Single-residue edits to a nanobody directed at a Vibrio winged helix-turn-helix protein

The target was a winged helix-turn-helix domain-containing protein from Vibrio, possibly just one domain of it: MNLLEKAKSEQCNIAIADLTYNPMDKTLHSKQGEISLEPRNLALLEILLTNVGNPTSIEEFIESVWESQYISKNVVTNRISLLRNLFREHSEEADPSKIIITYPKRGYYIPESGVQLVAKTSDSNKAPQAVNKKVEKSKQRCAIFPGV

The starting nanobody had this sequence: QVQLVESGGGSVQAGGSLRLSCAASGSTLSNYNLGWFRQAPGKEREGVAALLTINGVAYYADSVKGRFTVSLDNAKNTVYLQMNSLKPEDTALYYCAALSLSSYYLGQVSAYDYWGQGTQVTVSA

The site on the target centred on a strand, Val115 to Val118, and the short helix before it, Glu112 to Gly114. Around these lay helical Leu3, Lys6 and Glu10, the strand residue Ala15, and loop residues including Ala17, Asp18, Glu93, Arg141, Ile144 and Phe145. Numbering is sequential along each chain and follows no antibody scheme.

All structures were computed, as was every verdict on whether an edit helped, harmed or left binding alone. The starting nanobody, which could not be placed reliably on the target, served as the first running best.

1. Tyr104→Glu, in the nanobody's CDR3, gave a poorer predicted binder than the start. The edit exchanged a large aromatic ring for a flexible, negatively charged side chain. Neither design had a dependable pose, so the decline could not be traced to a contact.

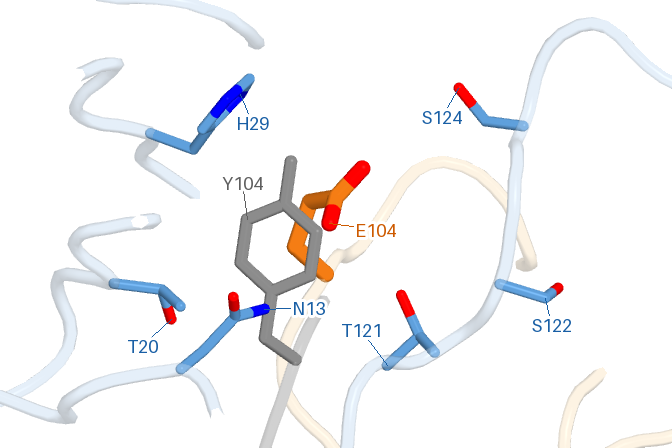
Tyr104→Glu near target Asn13, Thr20 and His29, with the old binder laid onto the new pose, the old side chain gray, the new one orange and target residues blue. These views use one predicted model apiece and draw its polar contacts as dashes; only those that persist from model to model count as bonds in the text.

2. With Ile54→Thr in CDR2, the mutant was inferior by the score. Threonine kept the branching of isoleucine but was smaller and more polar. The loss of hydrophobic surface may have mattered, although the docking remained too uncertain to show this.

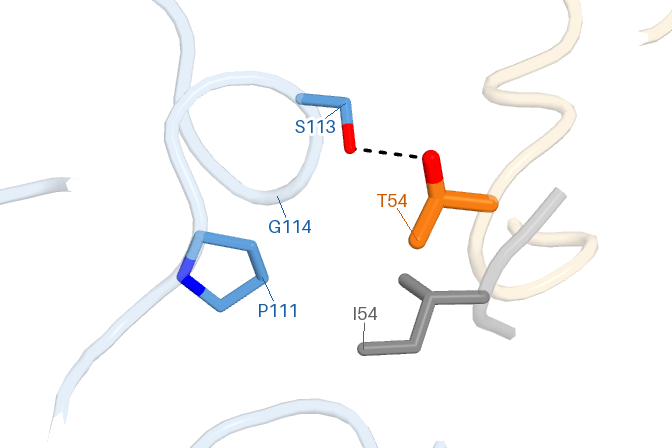
Ile54→Thr beside target Pro111, Ser113 and Gly114.

3. Tyr104→Met also yielded a poorer predicted binder, again without a settled pose. Since an uncharged, hydrophobic replacement had fallen short along with glutamate, the position perhaps needed something particular to tyrosine, such as its flat ring.

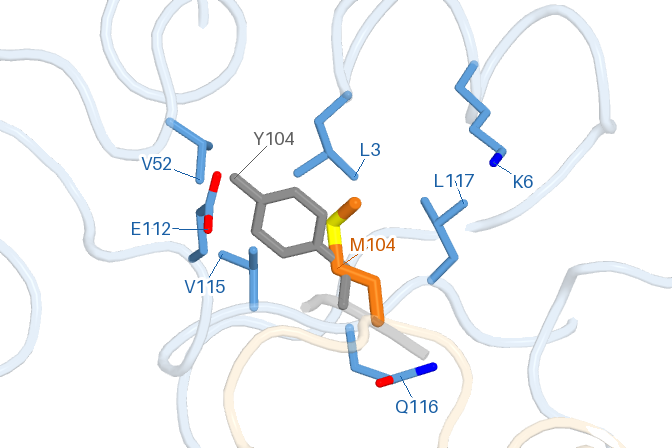
Tyr104→Met among target Leu3, Lys6, Val115 and Leu117.

4. Ser102→Phe, in CDR3, was inferior to the running best by the score. A bulky ring replaced a small polar group, but no trustworthy contacts were available to explain the result.

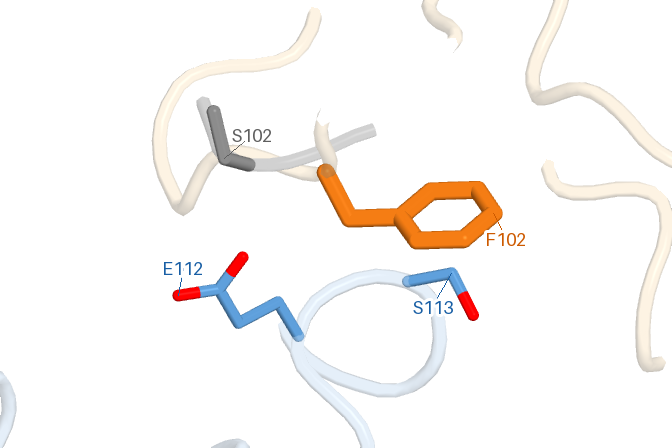
Ser102→Phe next to target Glu112 and Ser113.

5. After Tyr105→Glu, the modelled interface deteriorated. This CDR3 edit removed a ring and added a negative charge, and the nanobody's placement stayed ambiguous, so the two effects could not be separated. The starting sequence remained the running best.

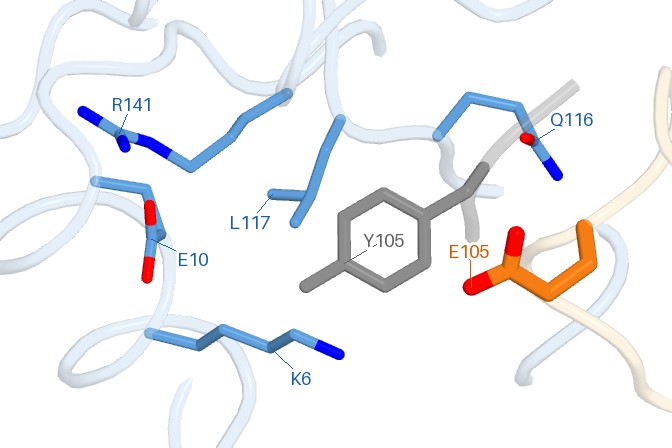
Tyr105→Glu with target Lys6, Glu10, Leu117 and Arg141.

6. Gln108→Asp produced a better predicted binder, and the nanobody now took up a well-defined pose. The new CDR3 aspartate lay against target Arg141 and formed a salt bridge with it. Neutral glutamine could not have supplied that charge pairing, which plausibly helped to fix the loop on the target. This mutant became the running best.

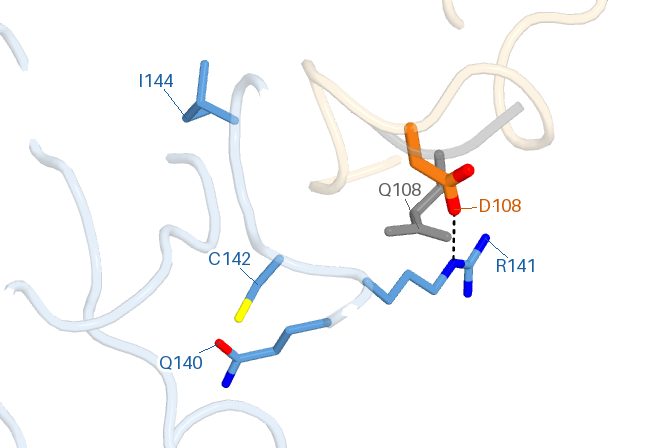
Gln108→Asp alongside target Gln140, Arg141, Cys142 and Ile144.

7. Ile54→Phe left predicted binding essentially unchanged. Isoleucine had rested on target Pro111 and Ser113, and the larger ring kept both contacts while reaching Lys98 and Gly114. Elsewhere, the nanobody's Tyr105 lost a backbone hydrogen bond to target Gln116, which may have offset the extra packing. Together with the earlier threonine result, this suggested that position 54 preferred a hydrophobic residue but gained little from added size. Isoleucine was kept.

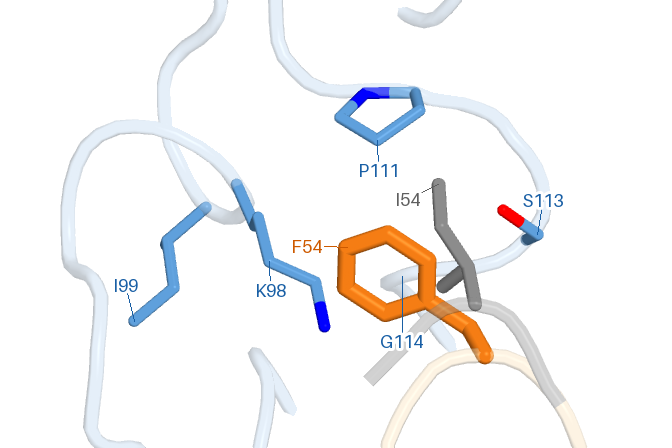
Ile54→Phe near target Lys98, Pro111, Ser113 and Gly114.

8. With Ala58→Arg in CDR2, the modelled interface improved. Alanine had made no consistent contact, whereas the long, positive arginine formed a salt bridge with target Glu93. Nearby, the nanobody's Leu52 came to rest on target Gly114 and its Val57 on Ala94, while Asp108 gave up its close packing against Arg141. A second charge pair, on a different loop, probably helped seat CDR2. The running best now carried Asp108 and Arg58.

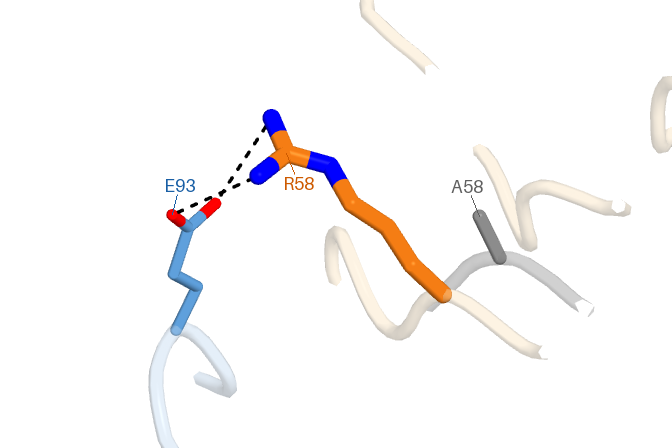
Ala58→Arg with target Glu93.

9. Tyr105→Phe made a far poorer predicted binder than the running best. The tyrosine had been hydrogen-bonded to target Glu10, nestled against Glu10, Leu117 and Arg141, and linked by a backbone hydrogen bond to Gln116. Phenylalanine lacked only the hydroxyl, yet the pose was no longer defined. This pointed to the bond between that hydroxyl and the Glu10 carboxylate as a key anchor.

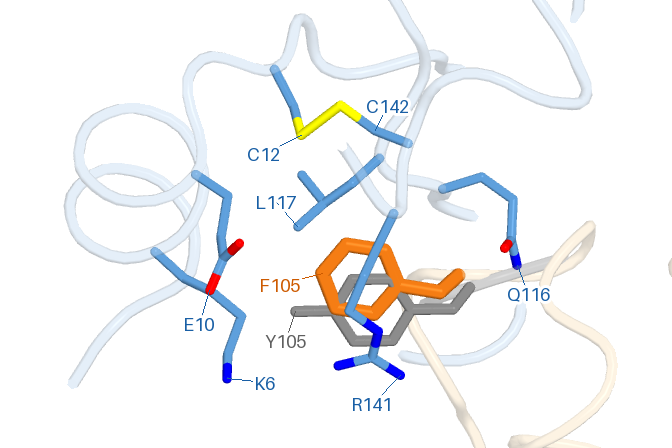
Tyr105→Phe among target Glu10, Gln116, Leu117 and Arg141.

10. Gly107→Leu, in CDR3, caused the modelled interface to deteriorate sharply. Glycine had only grazed target Ile144 and Phe145, and although leucine might seem suited to such hydrophobic neighbours, the mutant had no reliable pose. There may have been no room for a side chain, or the loop may have needed a backbone conformation that glycine adopts most easily.

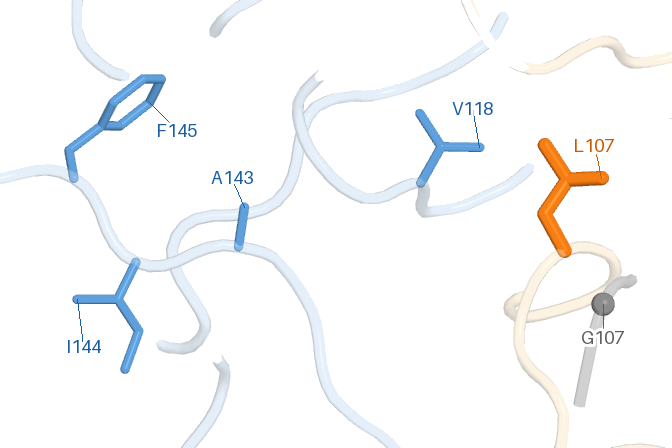
Gly107→Leu beside target Val118, Ile144 and Phe145.

11. Tyr105→Gln was greatly inferior by the score and could not be docked with confidence. Glutamine can donate a hydrogen bond, but it is shorter and more flexible than tyrosine, with no ring to lay against target Leu117 and Arg141. Polarity alone was apparently insufficient.

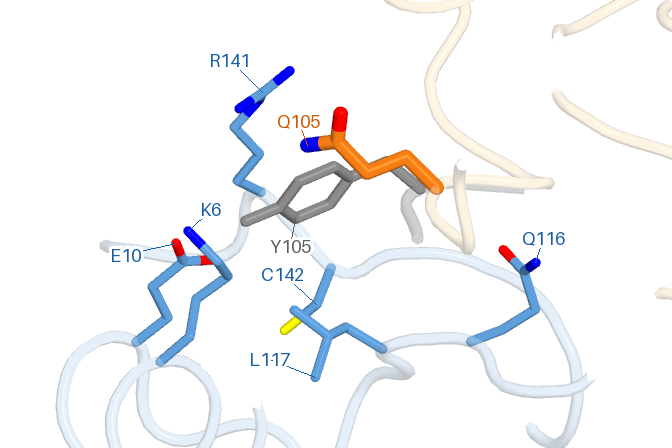
Tyr105→Gln near target Glu10, Leu117 and Arg141, with the mutant laid onto the earlier design's pose.

12. Tyr105→Leu likewise gave a much poorer predicted binder with an unresolved pose. Leucine offered hydrophobic bulk but no donor for target Glu10. The glutamate, phenylalanine, glutamine and leucine results all fitted one reading, that the position needed a ring for packing and a hydroxyl held at its tip.

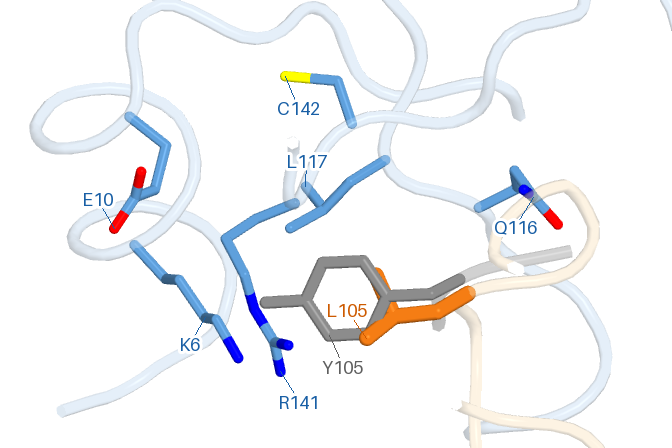
Tyr105→Leu with target Lys6, Glu10, Leu117 and Arg141.

13. Leu106→Val, in CDR3, was about level with the running best by the score. Valine retained the packing and backbone hydrogen bond with target Gln116, but no longer reached Phe145. Asp108 regained its packing on target Arg141, while CDR2 lost three interactions: Leu52 with target Gly114, Val57 with Ala94, and a hydrogen bond from Tyr59 to the Ala17 backbone. The position probably tolerated the edit because its main-chain bond did not require a long side chain. Leucine stayed.

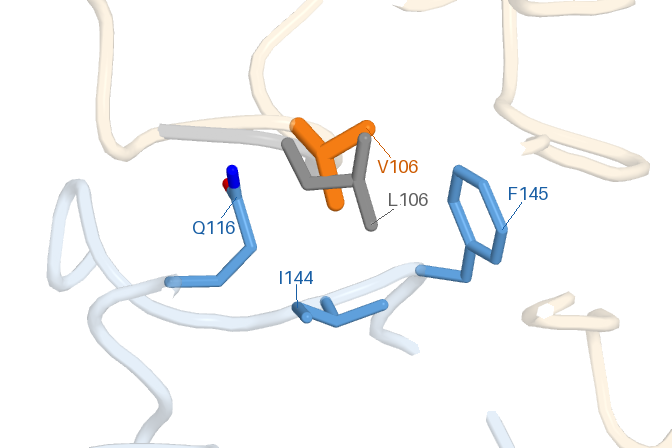
Leu106→Val next to target Gln116, Ile144 and Phe145.

14. On making Asn55→Lys in CDR2, the modelled interface deteriorated severely and the pose became uncertain. Asparagine had lightly brushed target Glu93, Ala94, Asp95, Lys98, Ile99 and Gly114. Despite the two acidic neighbours, a long positive side chain may have been crowded here or repelled by Lys98. Asparagine might also have supported the turn of the loop, and the contacts did not decide among these explanations.

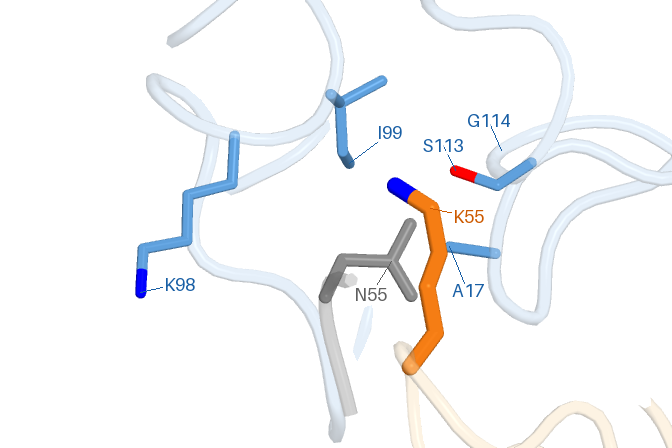
Asn55→Lys near target Lys98, Ile99, Ser113 and Gly114.

15. Gly107→Met was a far poorer predicted binder, with no dependable placement on the target. Methionine is unbranched and more adaptable than leucine, yet it too failed to replace glycine's light contact with target Ile144 and Phe145. This strengthened the inference that a large side chain of either shape did not fit.

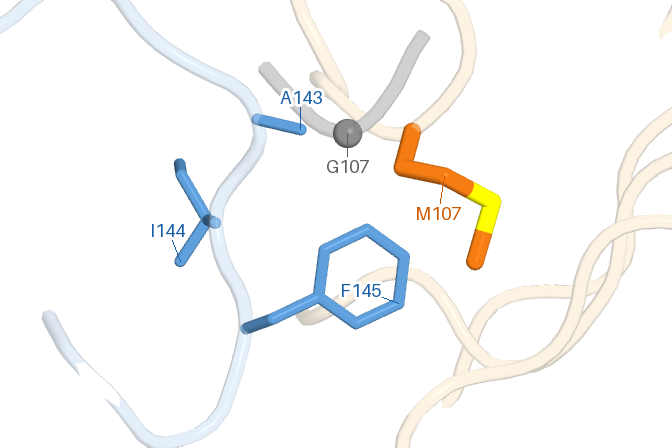
Gly107→Met beside target Ala143, Ile144 and Phe145.

16. Leu52→Asn, in CDR2, gave a far better predicted binder. Leucine had simply leaned on target Gly114, whereas asparagine formed a hydrogen bond to the backbone of Ser113. Backbone carbonyls near the end of a helix often lack partners, which would explain why a small amide suited this spot. The neighbouring contacts shifted as well. Val57 moved from target Ala94 to Asp18, Tyr59 gained packing on Val118 but lost its bond to the Ala17 backbone, and Ile54 left Pro111. The edit was carried forward.

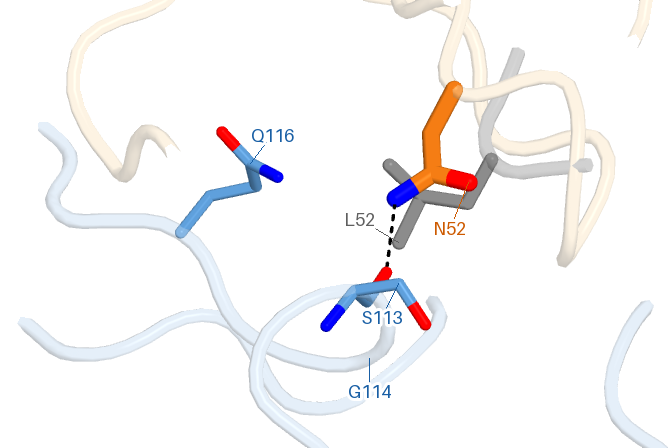
Leu52→Asn with target Ser113, Gly114 and Gln116.

The best design overall combined Leu52→Asn/Ala58→Arg/Gln108→Asp. It was far superior to the start by the score, and its interface was modelled with confidence. Its sequence was: QVQLVESGGGSVQAGGSLRLSCAASGSTLSNYNLGWFRQAPGKEREGVAALNTINGVRYYADSVKGRFTVSLDNAKNTVYLQMNSLKPEDTALYYCAALSLSSYYLGDVSAYDYWGQGTQVTVSA

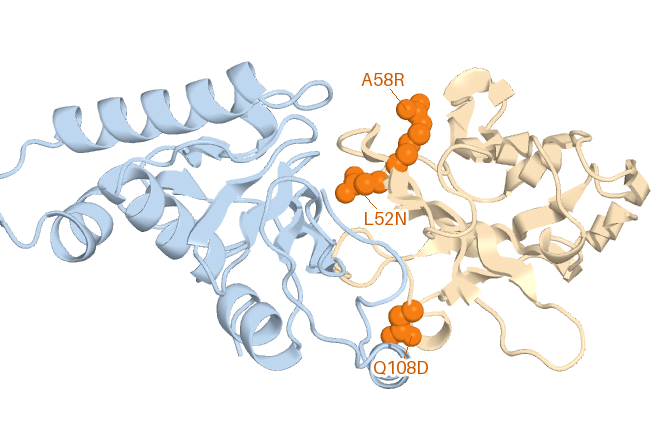
The whole final complex, with the target pale blue, the nanobody pale orange and the side chains that differ from the start as orange spheres.

The predictions favored a binder that gripped the target's Val115 to Val118 strand and its surroundings with both CDR3 and CDR2. In CDR3, Tyr104 laid its ring against target Leu3, Glu112, Val115 and Leu117 and made a main-chain hydrogen bond with Leu117. Tyr105 supplied a ring for Leu117 and Arg141 and a hydroxyl for Glu10. Position 106 accepted leucine or valine against Gln116, position 107 did best as glycine, and an aspartate at 108 paired with Arg141.

In CDR2, the models favored a small polar amide at 52 to bond with the target's Ser113 backbone, a hydrophobic residue at 54 over Ser113, and the original asparagine at 55. Ala50 and Tyr59 covered target Phe145, with Tyr59 also meeting Ala15, Gln116 and Val118, while Val57 rested on Ala17 and Asp18. Those three positions were never varied. Arginine at 58 helped when it was introduced opposite Glu93, though that salt bridge was not among the final model's main contacts.

The predictions disfavored every replacement tried for Tyr104 or Tyr105, large side chains at 107, lysine at 55, threonine at 54 and phenylalanine at 102. Added hydrophobic bulk brought no computed gain anywhere it was tried. Each improvement came with a charged or polar group placed opposite a specific partner on the target.